# Editing a nanobody against a DUF551 domain-containing protein

Target, a DUF551 domain-containing protein: MRYWSYNEQTKSLDDSIVVTVSEDEILDMYWSWWYSKMCEKFGPEVVYRDYTKQDCIDDWVVVHWAWEVKDDETN

Starting nanobody, numbered sequentially along its chain: QVQLQESGGGLVQPGGSLRLSCAASGSVSSILAMGWYRQPPGKQREWVATIPRSGLIKYADSVKGRFAISRDNAKNTVYLQMNDLKPEDTAVYYCNARTRTGESWGQGTQVTVSS

Predicted structure:
Amino acid sequence: MRYWSYNEQTKSLDDSIVVTVSEDEILDMYWSWWYSKMCEKFGPEVVYRDYTKQDCIDDWVVVHWAWEVKDDETN
Amino acid sequence: QVQLQESGGGLVQPGGSLRLSCAASGSVSSILAMGWYRQPPGKQREWVATIPRSGLIKYADSVKGRFAISRDNAKNTVYLQMNDLKPEDTAVYYCNARTRTGESWGQGTQVTVSS
Repeated sequence: MRYWSYNEQTKSLDDSIVVTVSEDEILDMYWSWWYSKMCEKFGPEVVYRDYTKQDCIDDWVVVHWAWEVKDDETN
Repeated sequence: QVQLQESGGGLVQPGGSLRLSCAASGSVSSILAMGWYRQPPGKQREWVATIPRSGLIKYADSVKGRFAISRDNAKNTVYLQMNDLKPEDTAVYYCNARTRTGESWGQGTQVTVSS
């Protein structure tokens, strides 16, 4: 399972103050809103056919300027 | 591994329009979103618009209703249609591509709105 870090205060790739979330946590907080917005824009048939939970996570990552937490945390 | 090339900047009168283009090459399949930022003279770079892979577009409040971002997937190119331009839109406009591991920037294209 992938984890993502982001700076909620700066909305940037700035790592000075970091919050870390799992992809399950991203879906818990973002999926319902995102799916609704996608259906509003593209129609529910298109969204059901062509979009996945990974697309939701990818959008969240972009909006929050998040970066992936690597397995090697000794960096 | 993503290279970006902007074009379409120039000089325009207030109320005018310009269309910026940004062509992506290299590892284009890794791109999660493309977007536009701008740096006004003497100011910090600021976000303008983003088109994520999903197509759920977002705009900065200052450009809503005047600017439109779009994408041509066949050309791996993103456009920024800028209408009703104002002097405060004067800036160097940068294309940005976001991947899971970071981001890539274009070289910038100058937009000047002046009478």

All structures and binding outcomes here come from computation, not from experiment.

## Variant 1: L32F

In the prediction, L32F appears to compromise binding relative to the starting design. Leu32, in the binder's CDR1, rests against target Asp58 and Val62, both on a helix. With phenylalanine there, the nanobody cannot be placed reliably on the target, perhaps because a rigid ring fits poorly where the branched leucine sits. The starting design remains the incumbent.

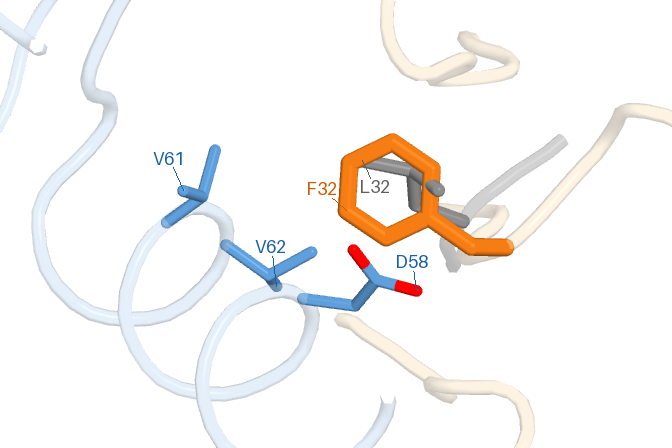
L32F beside target Asp58, Val61 and Val62, with the old side chain in gray, the new one in orange and target residues in blue. Throughout, dashed lines are the polar contacts of just the one model drawn; the text follows the consensus of the predictions, so the two can differ.

## Variant 2: P52L

P52L improves predicted binding. Pro52 in the binder's CDR2 contacts target Asp59, while leucine keeps that contact and also reaches target Val62. Covering this nonpolar side chain is a plausible source of the gain.

Elsewhere, binder Arg98 and Glu103 now lie against target Trp65. The hydrogen bonds from the binder's Gly55 backbone to target Lys41 and from binder Arg98 to the target's Ala66 backbone are lost. P52L is carried forward.

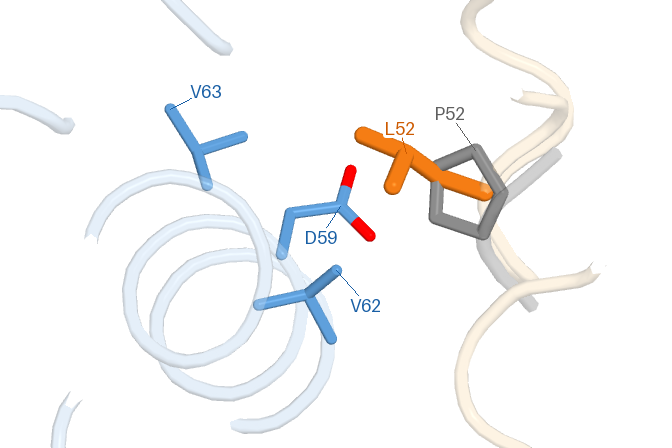
P52L with target Asp59, Val62 and Val63.

## Variant 3: M34V

Computationally, the binder carrying M34V binds comparably to the incumbent. Neither methionine nor valine at this CDR1 position makes a lasting contact with the target. Binder Leu56 loses its contact with target Lys37, at no evident cost. The edit is not kept.

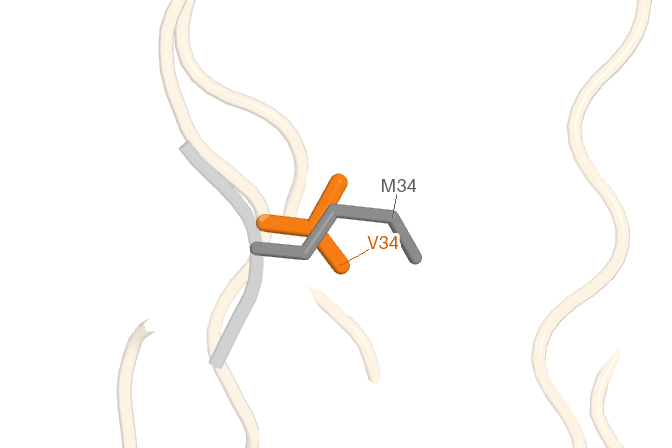
M34V, with no target residue near enough to draw.

## Variant 4: L56R

The L56R variant has far weaker predicted binding than the incumbent. Leu56 in the binder's CDR2 lies against target Lys37 and Met38, and the arginine version has no dependable binding geometry. Leucine suits methionine and the hydrocarbon stem of lysine, whereas arginine would bring a positive charge near target Lys37 and Lys41. Repulsion, a poorer shape match or both may be responsible. Leu56 stays.

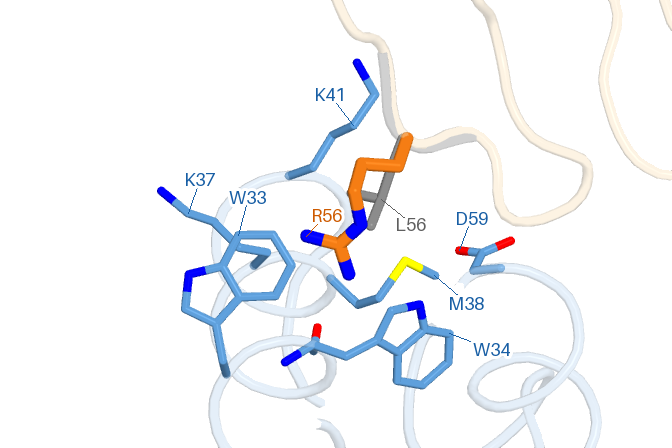
L56R overlaid on the earlier design's pose, near target Trp34, Lys37, Met38 and Lys41.

## Variant 5: A33G

Prediction for A33G: affinity-enhancing. Ala33 in the binder's CDR1 sits against target Val62, which glycine only grazes. The gains lie elsewhere: binder framework residue Tyr37 now packs against target Trp65 and hydrogen-bonds to it, and the binder's Gly55 backbone regains its bond to target Lys41. Binder Arg98 gives up its contact with that tryptophan.

Removing a methyl group may let the nanobody settle differently around the helix, trading one small contact for more useful ones. A33G joins P52L in the incumbent.

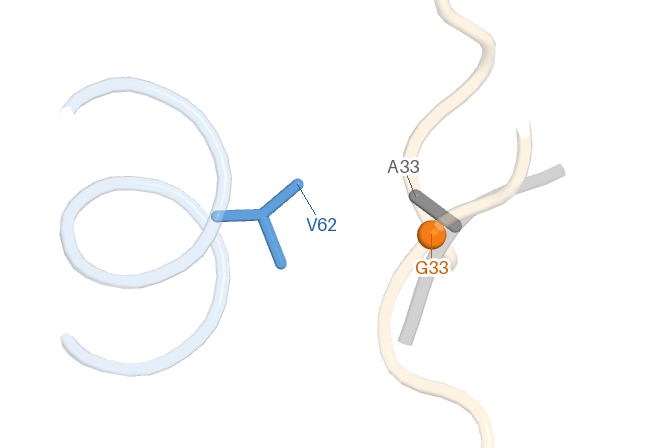
A33G with target Val62.

## Variant 6: S54D

In the model, S54D appears to compromise binding severely. Ser54 in the binder's CDR2 touches target Met38, makes a backbone hydrogen bond with target Tyr51 and hydrogen-bonds to target Asp59. The variant yields no trustworthy complex. A serine hydroxyl can donate a hydrogen bond to a carboxylate, while aspartate ordinarily cannot and would probably repel it. The incumbent is unchanged.

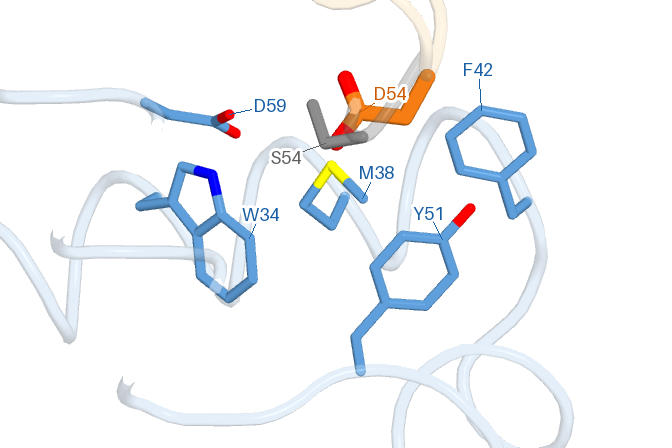
S54D among target Trp34, Met38, Phe42, Tyr51 and Asp59.

## Variant 7: M34V

M34V, now made on the design containing Gly33, improves computed binding. Binder residue 34 still has no persistent contact with the target, so contacts do not explain the result. An indirect effect on the shape of CDR1 is possible. The same edit is neutral beside Ala33, which suggests that its value depends on its neighbor. M34V is carried forward.

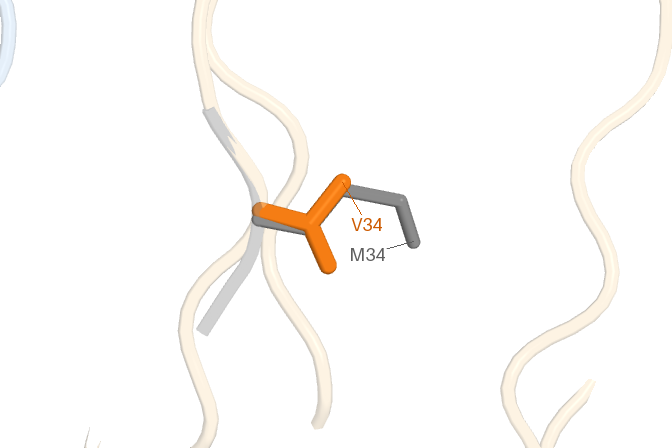
The M34V site on the binder, with no target residue in drawing range.

## Variant 8: L32F

Computationally, the binder carrying L32F compares very unfavorably with the updated incumbent. Binder Leu32 still meets target Asp58 and Val62, and phenylalanine again leaves the nanobody's placement uncertain. The smaller residues at binder positions 33 and 34 apparently do not help accommodate the ring. Leu32 is retained.

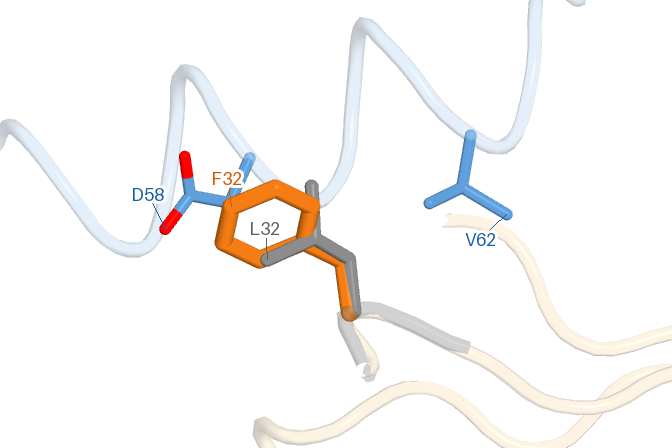
L32F superimposed on the earlier design's pose, with target Asp58 and Val62.

## Variant 9: R98N/R100N

For R98N/R100N, modelled binding is much weaker than the incumbent's. In the binder's CDR3, Arg98 contacts target Val62 and is once more hydrogen-bonded to the target's Ala66 backbone. Binder Arg100 lies against target Trp4 and forms a salt bridge with target Asp58, despite the like charge of target Arg2 nearby.

No reliable arrangement emerges with the asparagines, which probably lack the reach and charge for these interactions. The loss cannot be assigned to either edit alone, and both are dropped.

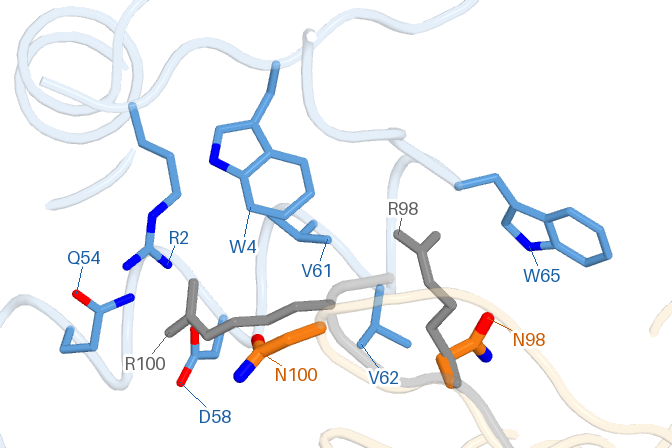
R98N/R100N laid onto the earlier design's pose, with target Arg2, Trp4, Asp58, Val62 and Trp65.

## Variant 10: L52I/K58L

Prediction for L52I/K58L: strongly affinity-reducing. In the incumbent's CDR2, Leu52 spans target Asp59, Val62 and Val63, and binder Lys58 also leans on that last valine. The variant's binding mode is unresolved. Isoleucine branches closer to the backbone than leucine and may fit the helix less well, while K58L removes both length and charge. Either could matter, and neither is kept.

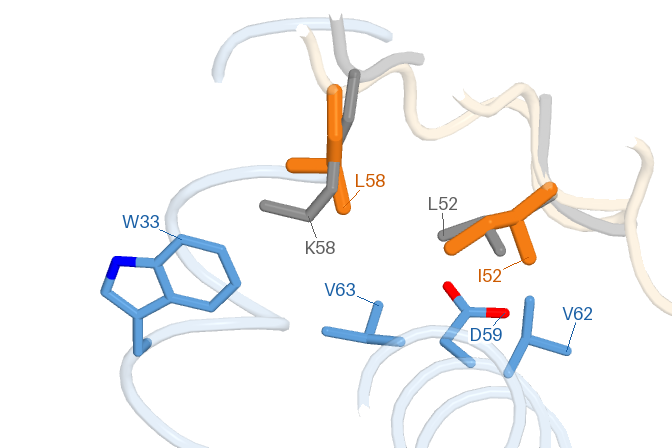
L52I/K58L with target Trp33, Asp59, Val62 and Val63.

## Variant 11: G33R

By the calculation, G33R appears to compromise binding greatly. Binder Gly33 only brushes target Val62, and with arginine the model finds no convincing way to seat the nanobody. Glycine also outperforms alanine here, so the light contact probably marks a close approach with little room for a side chain. Gly33 stays.

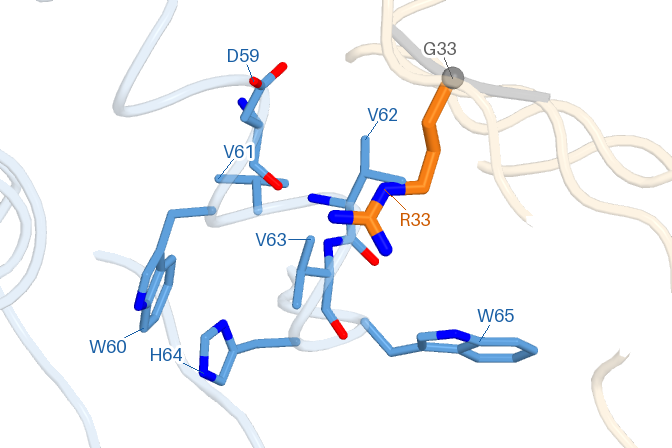
G33R overlaid on the earlier design's pose, beside target Asp59 through Trp65.

## Variant 12: L32T

L32T sharply weakens predicted binding. The variant cannot be positioned with confidence, and threonine is probably too short and polar to reproduce the packing of binder Leu32 against target Asp58 and Val62. With the larger phenylalanine also disfavored, this site seems to select for leucine's size and shape. The incumbent stands.

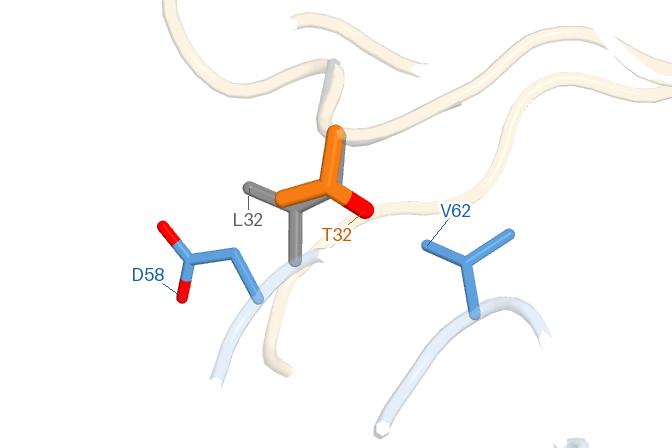
L32T placed on the earlier design's pose, with target Asp58 and Val62.

## Variant 13: R98I

Computationally, the binder carrying R98I binds far less favorably than the incumbent. Isoleucine preserves this CDR3 position's contact with target Val62 and adds one with target Trp65, but the hydrogen bond to the target's Ala66 backbone disappears. Extra nonpolar contact seems a poor substitute for a long side chain that can donate a hydrogen bond to this loop. Arg98 is retained.

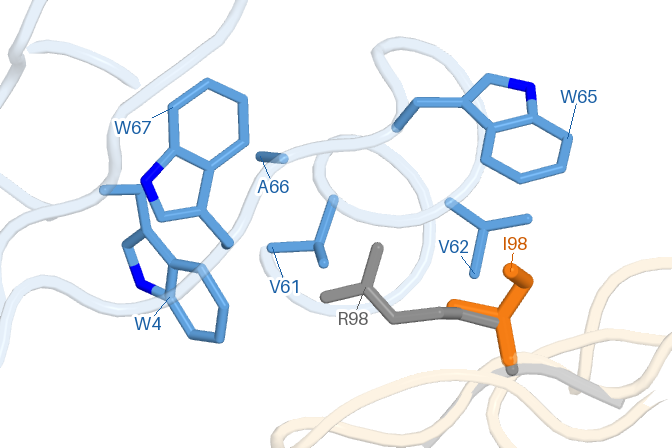
R98I with target Trp4, Val62, Trp65 and Ala66.

## Variant 14: R53N/S54Y

The R53N/S54Y variant is expected to bind much more weakly than the incumbent. In the binder's CDR2, Arg53 forms a salt bridge with target Asp58, and Ser54 engages target Met38, Tyr51 and Asp59. The edited pair gives no well-defined complex. Asparagine removes the complementary charge and tyrosine may crowd the serine's site, but their effects are not separated here. Both edits are discarded.

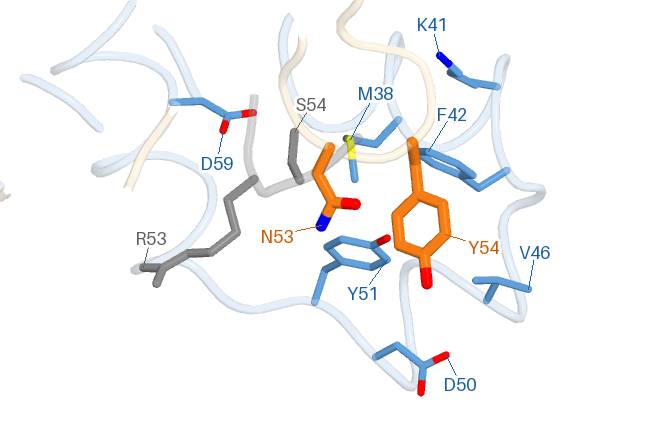
R53N/S54Y superimposed on the earlier design's pose, near target Met38, Phe42, Tyr51 and Asp59.

## Variant 15: G102S/E103Y

Prediction for G102S/E103Y: affinity-enhancing. Position 102 in the binder's CDR3 makes no consistent target contact as glycine or serine. Binder Glu103 by now only skims target Trp65, whereas Tyr103 packs against it, and binder Asn96 gains a contact with it too.

An aromatic ring is plausibly a better partner for tryptophan than a carboxylate is. Ser102 could also influence the loop's shape, so the credit belongs to the pair. Both enter the incumbent.

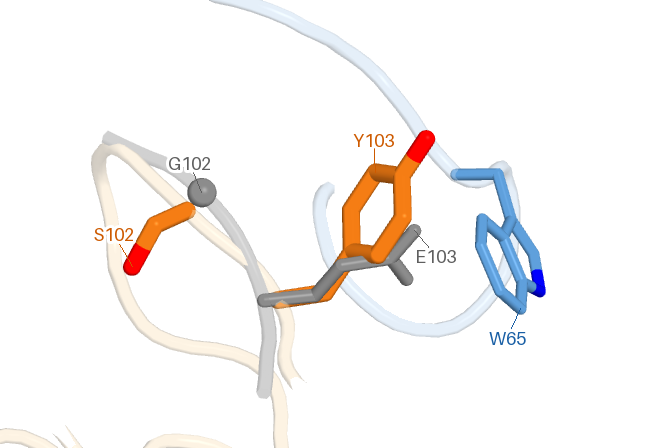
G102S/E103Y with target Trp65.

## Variant 16: L32Y/L56Y

As modelled, L32Y/L56Y appears to compromise binding heavily. Binder Leu32 covers target Asp58 and Val62, and binder Leu56 covers target Lys37 and Met38. With tyrosines at both sites, the nanobody's orientation is uncertain. The result agrees with the poor showing of phenylalanine at position 32, though it does not reveal what L56Y does alone. Both leucines stay.

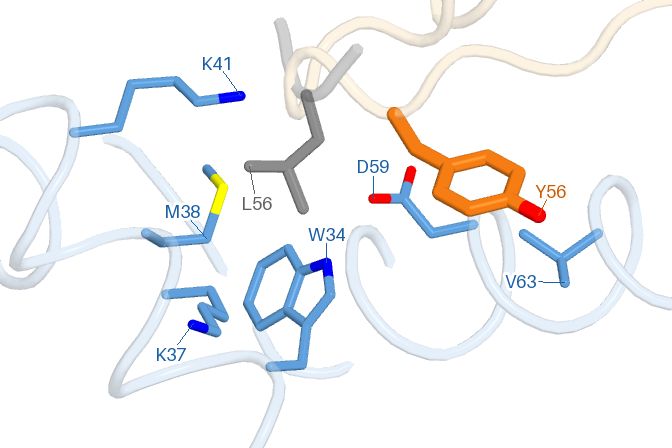
The L56Y edit near target Trp34, Lys37, Met38 and Lys41.

## Variant 17: I57L

I57L has no appreciable effect on predicted binding. Either side chain at this CDR2 position of the binder makes only glancing contact with target Lys41. Exchanging similar nonpolar residues at the edge of the interface presumably changes little. The incumbent keeps Ile57.

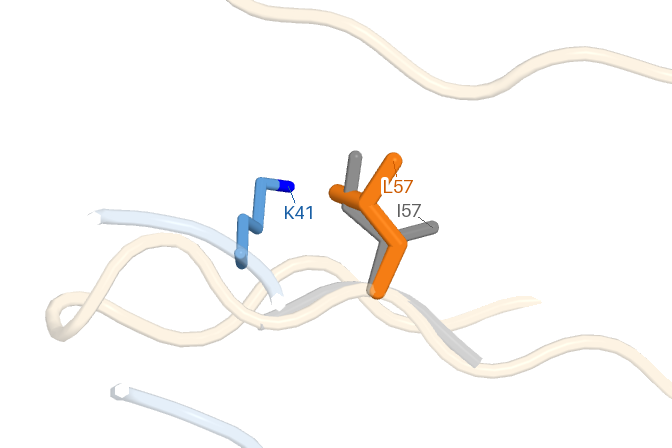
I57L with target Lys41.

## Variant 18: G55E/Y103F

Computationally, the binder carrying G55E/Y103F binds less favorably than the incumbent. Glu55 in the binder's CDR2 keeps the backbone hydrogen bond to target Lys41 and adds contact with target Phe42. Binder Phe103 still lies against target Trp65, but binder Ser54 loses its backbone hydrogen bond with target Tyr51.

Replacing glycine may strain the CDR2 turn, or the hydroxyl of Tyr103 may matter in a way the contacts do not show. Neither edit is adopted.

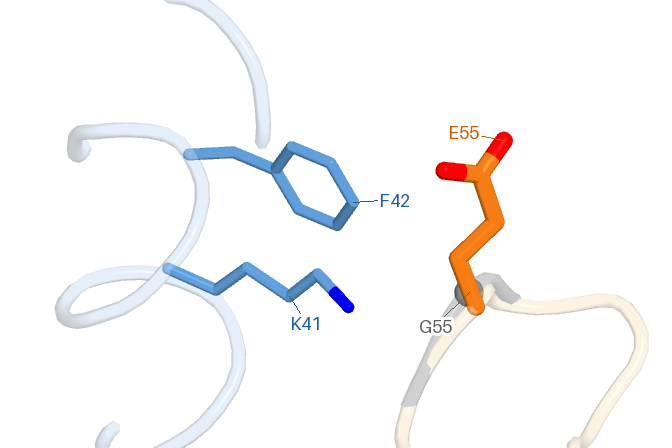
The G55E edit with target Lys41 and Phe42.

## Variant 19: L52A/L56I

For L52A/L56I, predicted binding falls far below the incumbent's. Binder Leu52 contacts target Asp59, Val62 and Val63, and binder Leu56 contacts target Lys37 and Met38. No credible placement is found for the variant. Alanine probably leaves a gap against the helix, and isoleucine's different branching may disturb the second patch, although their shares are unknown. Both edits are rejected.

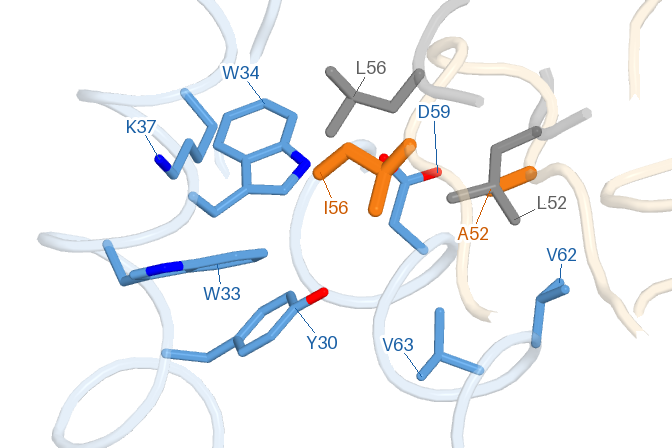
L52A/L56I with target Trp34, Lys37, Asp59, Val62 and Val63.

## Final design: A33G/M34V/P52L/G102S/E103Y

The best design overall is variant 15. Its predicted binding is far better than that of the starting nanobody, and its interface is modelled with confidence.

Final sequence: QVQLQESGGGLVQPGGSLRLSCAASGSVSSILGVGWYRQPPGKQREWVATILRSGLIKYADSVKGRFAISRDNAKNTVYLQMNDLKPEDTAVYYCNARTRTSYSWGQGTQVTVSS

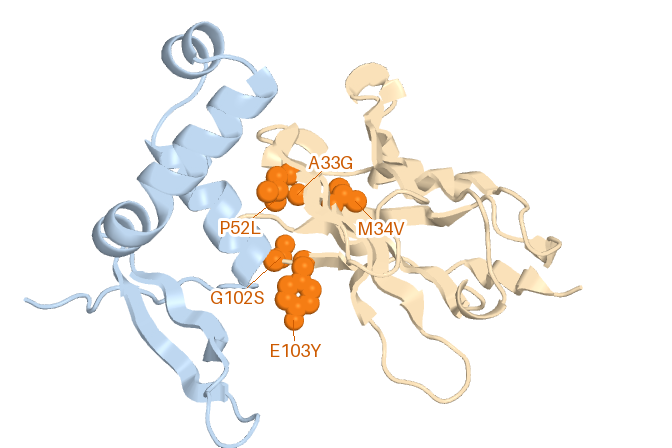
The whole final complex, with the target in pale blue, the binder in pale orange and the side chains that differ from the start as orange spheres.

## What this target wants from a binder

The predictions favor closely fitted aliphatic side chains against the target's helices. Binder Leu32 and Leu52 together cover target Asp58, Asp59, Val62 and Val63, with binder Lys58 also touching Val63, while binder Leu56 covers target Lys37 and Met38. Every variant that replaces one of these leucines fares worse. Glycine is the best residue tried at binder position 33, and valine at 34 helps once that glycine is present.

The favored polar contacts are salt bridges from binder Arg53 and Arg100 to target Asp58, and hydrogen bonds from binder Ser54 to target Asp59 and from binder Arg98 to the target's Ala66 backbone. Single edits support Ser54 and Arg98, whereas Arg53 and Arg100 are changed only in paired edits. The same caution applies to binder Gly55, whose backbone bonds to target Lys41.

Around target Trp65, the models favor a largely aromatic surface made of binder Tyr103 and Asn96 in CDR3 and the framework residues Tyr37 and Trp105.

On the binder, the predictions argue against aromatic rings or threonine at 32, bulk at 33, negative charge at 54, arginine at 56, and trading the hydrogen bond of Arg98 for nonpolar packing.